The target is a BLUF domain-containing protein from the Bacteroidota/Chlorobiota group.

Target sequence: MVYAALYASRPIQPMSEEDLAEILAVSRRKNAERGITGRLVYAATEGEVGLFAQWIEGEDWRVRELLYFSILCDARHAFVGRPFEGPIERRQFPSWTMEFERLGSEEIVSAEIDSLVARAHTIRPQAKRKMRMSPEATRRRHAPTG

Starting minibinder: QKIDLEKVKTPKEFLQKLAQLIAEALESDDKKEKLKEIREFVRAYRKQNHPDFLQEIKNNPKHRKALSALFDILESIFDNQ

In silico complex, binder last:
């Protein structure tokens, strides 16, 4: 049994390429030590702080420790809406301690979030967590399609 | 509000203090600052001599259940306005 979490957040200041490289290096090292795999995406419009979304997966205690004691409490960003979390049948990114991709726009990040939520619903046997998109007002919150 | 690690030595004491801090965060108008306080407490406890404190908690079923409940309460902060 695998446990997954997905959140969106906004950094408190724009992210440089050096900032992103440092975050990714630290994340990959710590994830390897904890048996966590996942995917991190980021997009920013020029002059804006941008939007992160991250999926993490692994043993439930390790995922929840990372989510609540490292990610949620990190002062360098603020969550957008409620994190999604719960059991899933199998890892979605098993080859990656943290796959990273810079996306072209926040709309594409939002579409990625919707896609990941929909995927999680197909492999989750029971309770599902709704992912909240805060006041960016960029897209309707989507129910899973399919 | 002051974190006193001289009185937080065992997993049970850790969970009791964590529960207190989470309850304070639920009632606070400044949830960002309270969440920062929780992070600082956990990091300080881990540095004290508990580098993998989750393993210590995981070995006791009552403590595992208590921590899981505390995580559920933390998640609910996002439902309260």
């Amino acid at each position: 049994m695998v446990y997954a979490a997905l959140y969106a957040s906004r950094p408190i200041q724009p992210m440089s390429e050096e900032d992103l490289a440092e975050i990714l290096a630290v994340s990959r090292r710590k994830n390897a030590e904890r048996g966590i795999t996942g995917r991190l995406v980021y997009a920013a419009t020029e002059g804006e702080v941008g939007l992160f979304a991250q999926w993490i997966e692994g043993e439930d205690w390790r995922v929840r420790e990372l989510l609540y004691f490292s990610i949620l409490c990190d002062a360098r960003h603020a969550f957008v809406g409620r994190p999604f979390e719960g059991p899933i049948e199998r890892r979605q990114f098993p080859s990656w301690t943290m796959e990273f991709e810079r996306l072209g726009s926040e709309e594409i990040v939002s579409a990625e979030i919707d896609s990941l939520v929909a995927r999680a619903h197909t492999i989750r046997p029971q309770a599902k967590r709704k992912m909240r998109m805060s006041p960016e007002a960029t897209r309707r919150r989507h129910a899973p399609t399919g | 509000q002051k974190i006193d690690l001289e009185k937080v030595k065992t997993p049970k004491e850790f969970l009791q203090k964590l529960a207190q801090l989470i309850a304070e965060a639920l009632e606070s108008d400044d949830k960002k600052e309270k969440l920062k306080e929780i992070r600082e407490f956990v990091r300080a406890y881990r540095k004290q001599n508990h580098p993998d404190f989750l393993q210590e908690i995981k070995n006791n079923p009552k403590h595992r259940k208590a921590l899981s409940a505390l995580f559920d309460i933390l998640e609910s902060i996002f439902d309260n306005q």

All structures and outcomes here come from computational prediction and have not been tested experimentally.

## Variant 1: L35A, F53Y, L74I

The starting design is the first reference. Its L35 and L74 rest on target L72 and Y68, respectively, while F53 has no steady partner. With L35A, F53Y and L74I, the binder is likely on par with the reference, so they are dropped. A35 meets target C73, Y53 hydrogen-bonds to target E65, and I74 touches target Y68 and F69. Gains and losses may cancel.

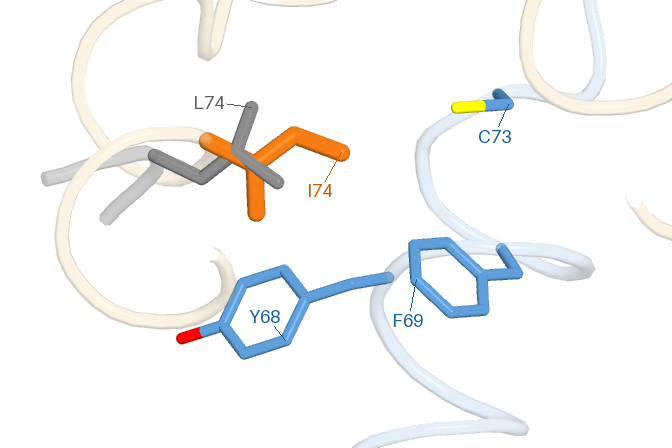
L74I beside target Y68, F69 and C73, with the old side chain gray, the new one orange and target residues blue. Throughout, dashed lines are the polar contacts of just the one model drawn; the description keeps to bonds found in a majority of the models.

## Variant 2: R64E

Binder R64, in helix 4, lies against target W61. For R64E, the predicted call is no difference, and arginine stays. Glutamate keeps the contact and adds a hydrogen bond to that tryptophan, suggesting that either charge is tolerated.

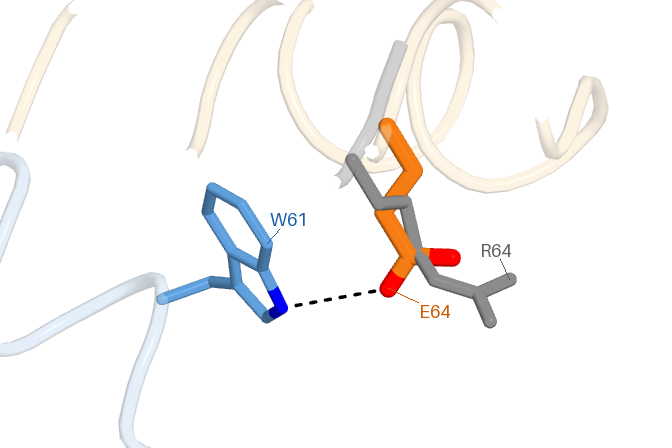
R64E next to target W61.

## Variant 3: K32R, R64Y, F71L

Binder K32 hydrogen-bonds to the backbone of target H77, binder R64 touches target W61, and F71 nestles among target R64, E65, Y68 and F69. With K32R, R64Y and F71L, affinity will probably fall sharply. No reliable complex emerges. Losing the well-connected ring at 71 is a plausible cause, but the three mutations cannot be separated.

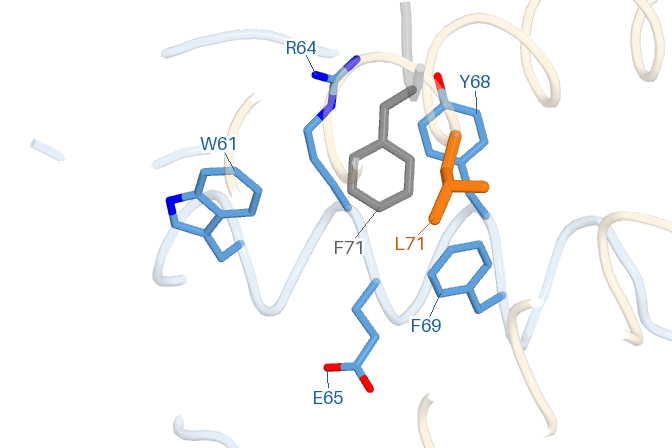
F71L among target W61, R64, E65, Y68 and F69, with the designs superimposed.

## Variant 4: R46K

Binder R46, in helix 2, forms a salt bridge with target E65. R46K gives predicted parity and is not kept. Lysine preserves the bridge, though near the like-charged target R34, so either positive side chain seems adequate.

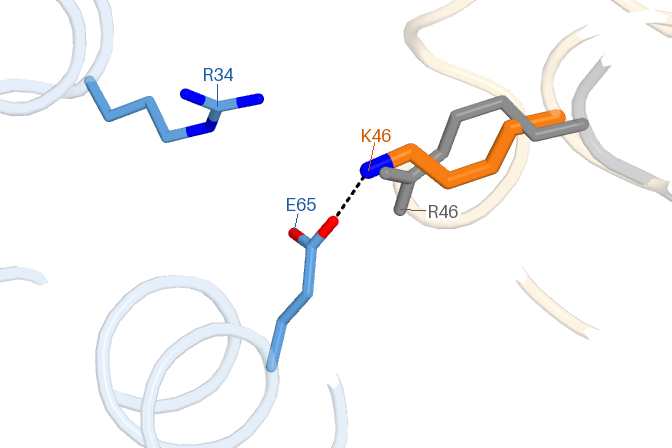
R46K with target R34 and E65.

## Variant 5: L18V, F71Q, D79N

Binder L18 touches target F69, F71 sits against the same target helix, and D79 pairs with target R82. With L18V, F71Q and D79N, this is likely a far poorer binder than the reference. Its placement is uncertain. Reduced hydrophobic surface and a lost charge could both contribute.

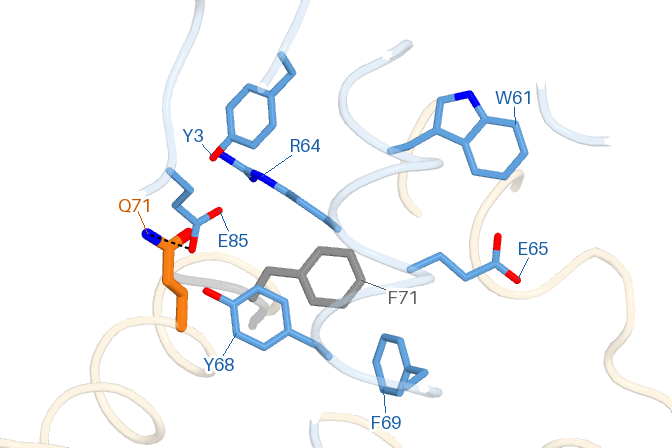
F71Q with target residues including R64, E65, Y68 and F69.

## Variant 6: V42F

Binder V42, in helix 2, contacts target F69. For V42F, the predicted call is worse. The model cannot dock it convincingly, perhaps because a ring overcrowds a space that fits valine.

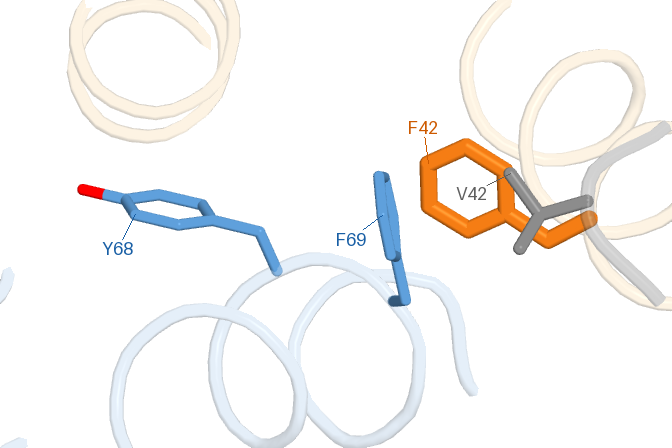
V42F near target Y68 and F69, with the designs superimposed.

## Variant 7: F71V

Binder F71, which touches target R64, E65, Y68 and F69, now changes alone. With F71V, affinity will probably drop steeply. No dependable binding arrangement is found. Valine is hydrophobic but short, so the site seems to need the ring's breadth, which also fits the leucine and glutamine variants.

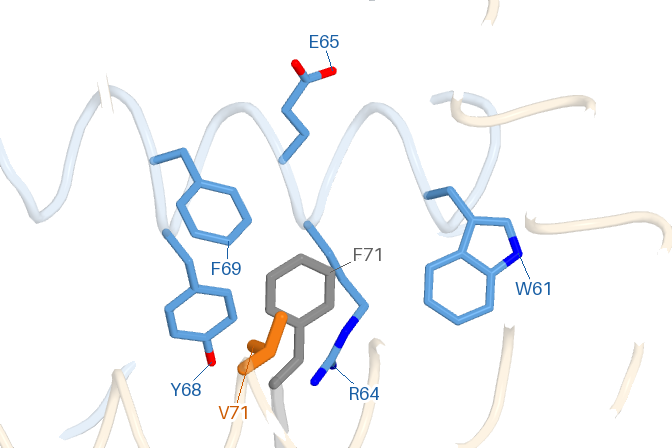
F71V facing target W61, R64, E65, Y68 and F69.

## Variant 8: K58M

Binder K58, in helix 3, forms a salt bridge with target E59 and leans on target W61. K58M brings a large predicted affinity gain and becomes the reference. The bridge disappears, but M58 stays on the tryptophan, joined by binder D52 and Q55. An uncharged, flexible chain probably suits that aromatic surface better.

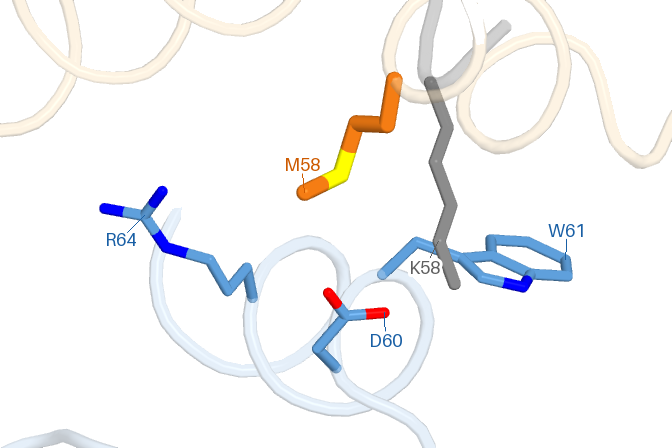
K58M with target D60, W61 and R64, with the designs superimposed.

## Variant 9: R46Y

Binder R46 still pairs with target E65, close to target R34. R46Y likely makes a much poorer binder than the reference. The complex is no longer predicted with confidence. Unlike lysine, tyrosine cannot keep the salt bridge, and its rigid ring may fit badly.

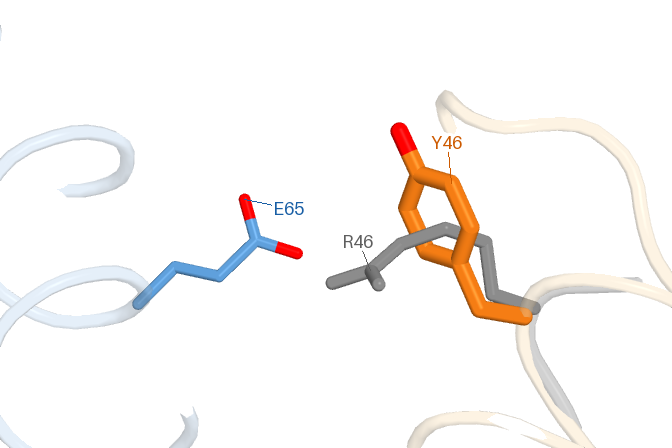
R46Y near target E65, with the designs superimposed.

## Variant 10: L74M

In the current reference, binder L74 in helix 4 touches target L72. For L74M, the predicted call is far better, and it joins K58M in the reference. M74 lies on target Y68 and F69, while binder I22 reaches target F69 and binder R39 hydrogen-bonds to the backbone of target S70. The isoleucine in variant 1 touched both rings too, so methionine's advantage may be a more adaptable, unbranched shape.

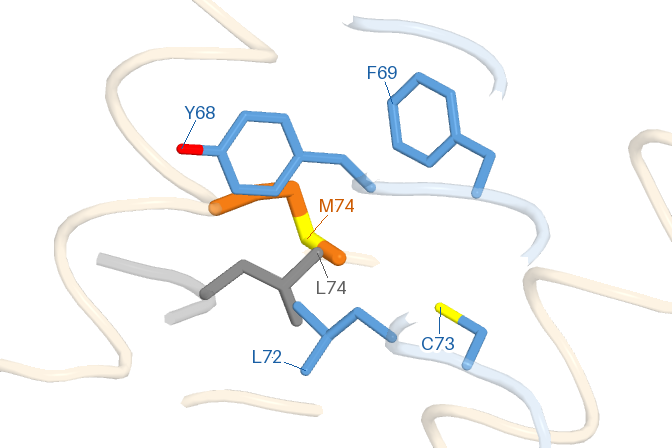
L74M among target Y68, F69, L72 and C73.

## Variant 11: L54V

Binder L54, in helix 3, rests on target W61 and E65. With L54V, affinity will probably decrease greatly. Valine keeps both partners, but binder I22, R39 and F71 each lose a contact. The shorter chain may shift how the binder sits, though its own contacts do not explain so large a loss.

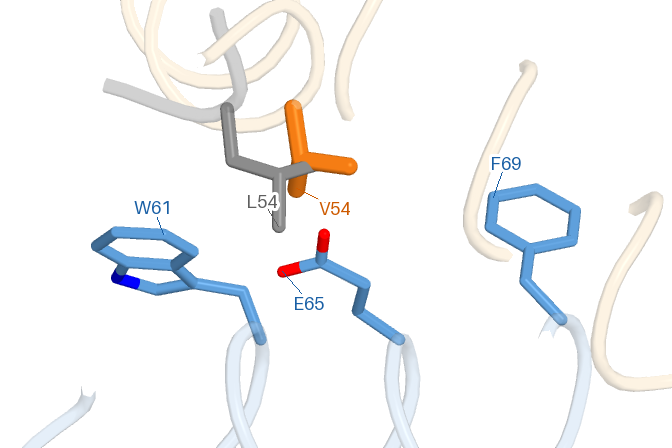
L54V with target W61, E65 and F69.

## Variant 12: R39G

Binder R39, in helix 2, lies along target S70, C73 and D74, bonding to the serine's backbone and the aspartate's charge, despite nearby target K30 and R76. R39G gives a predicted affinity loss. Glycine only grazes target F69 and C73. Both polar links vanish, and glycine may also loosen the helix.

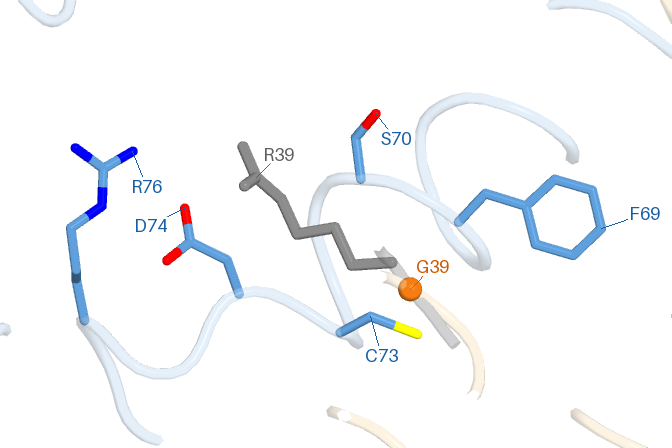
R39G beside target F69, S70, C73, D74 and R76.

## Variant 13: S68Y

Binder S68, in helix 4, only brushes target R64. With S68Y, the binder is likely level with the reference, which stands. The tyrosine hydrogen-bonds to target D60 and covers target W61, while binder F78 loses target G81. Extra contacts alone need not improve the prediction.

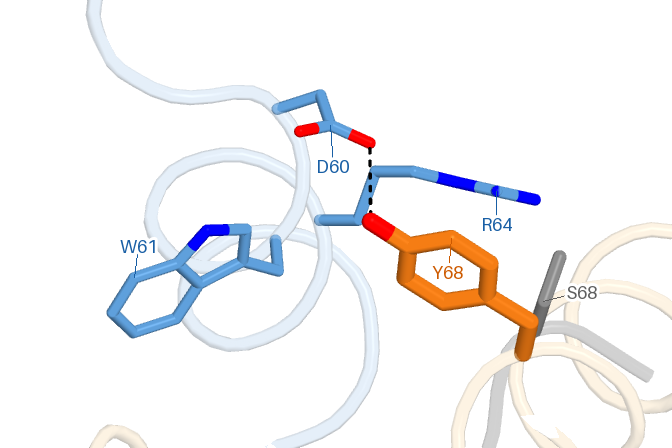
S68Y with target D60, W61 and R64.

## Variant 14: F78M

Binder F78, near the end of helix 4, spans target L72, F79, G81, R82 and P83. For F78M, the predicted call is far worse. Methionine keeps only target L72, F79 and P83, and binder R39 lets go of target S70. In this setting, the slimmer chain seems to fill the patch less well.

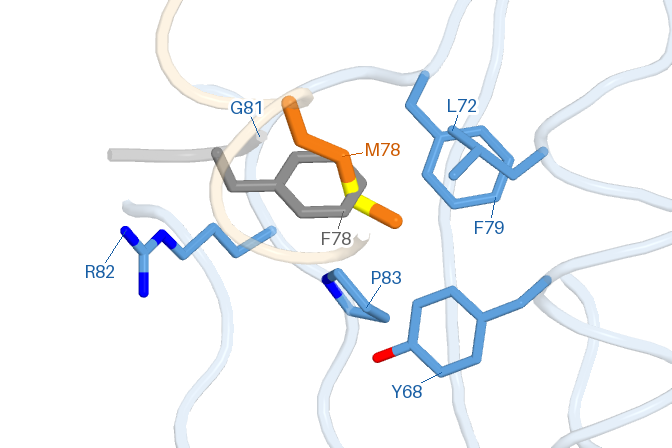
F78M against target Y68, L72, F79, G81, R82 and P83.

## Variant 15: K32F, R46W, Q55I

Binder K32 touches target A75, R46 pairs with target E65, and Q55 rests on target W61. With K32F, R46W and Q55I, affinity will probably plunge. No trustworthy complex results. Another aromatic at 46 is suspect after R46Y, but the other mutations may share responsibility.

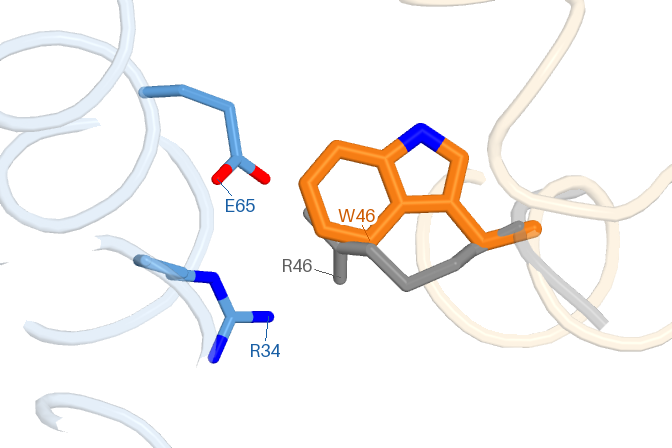
R46W near target R34 and E65, with the designs superimposed.

## Variant 16: E75K

Binder E75, in helix 4, forms salt bridges with target R64 and R82, touches target Y68, and sits near the like-charged target E85. E75K gives a predicted loss of affinity. Lysine pairs with target E85 but gives up both arginine bridges and approaches the positive target R82, apparently a poor trade here.

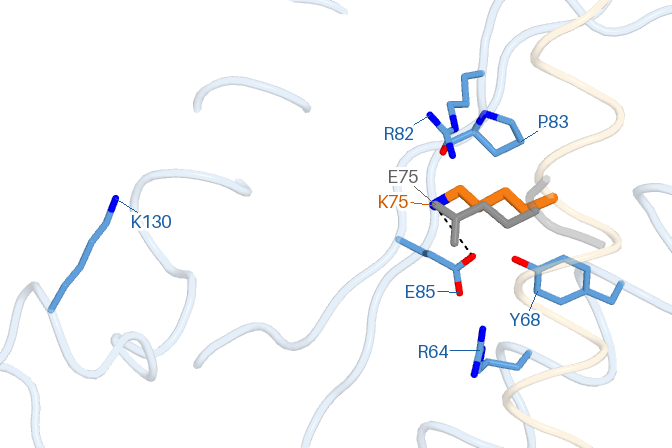
E75K with target residues including R64, Y68, R82 and E85.

## Variant 17: S68Y, E75K, F78M

Three familiar mutations in helix 4 come together. Binder S68 skims target R64, E75 pairs with target R64 and R82, and F78 covers the patch around target F79. With S68Y, E75K and F78M, this is likely a better binder than the reference, which it replaces.

Binder Y68 again engages target D60 and W61. K75 pairs with target E85, now without the close approach to target R82. M78 adds target L67 and Y68 to the partners it had alone. Singly, these mutations were neutral or harmful, so they probably cooperate, perhaps by reseating the helix. None can take the credit alone.

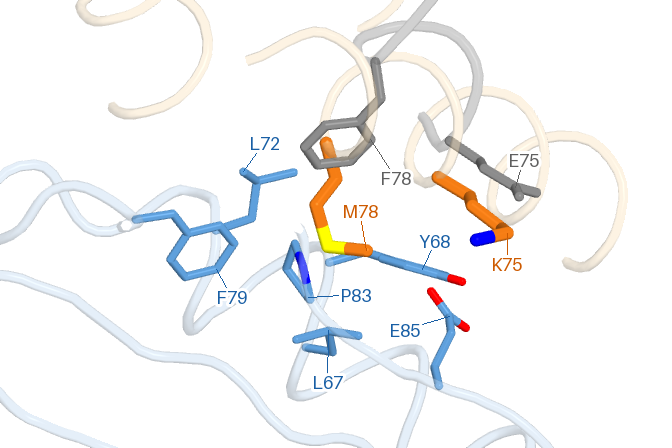
F78M and E75K with target L67, Y68, L72, F79, P83 and E85, with the designs superimposed.

## What the target wants

The best design carries K58M, S68Y, L74M, E75K and F78M. It has a confidently modelled interface and is predicted to bind far better than the start.

Final sequence: QKIDLEKVKTPKEFLQKLAQLIAEALESDDKKEKLKEIREFVRAYRKQNHPDFLQEIMNNPKHRKALYALFDIMKSIMDNQ

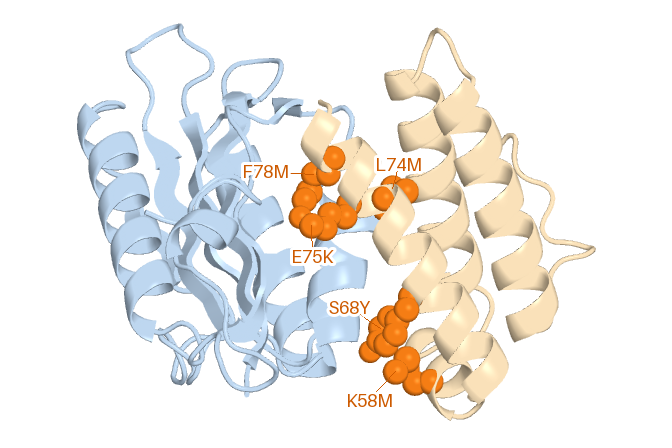
The final complex, with the target pale blue, the binder pale orange and the mutated side chains as orange spheres.

The predictions favor well-fitted hydrophobic side chains around target W61, Y68 and F69. On the binder, that means a broad ring at 71, methionine at 58 and 74, leucine at 54 and compact valine at 42. They also favor arginine or lysine at binder 46 for target E65, and arginine at binder 39 for target S70 and D74. Binder position 64 appears to accept either charge.

They disfavor shrinking binder residues 39, 54 or 71, and placing an aromatic ring at 42 or 46. Binder positions 68, 75 and 78 are best chosen as a set: tyrosine, lysine and methionine are favored together, while introducing the lysine or methionine alone is predicted to weaken binding.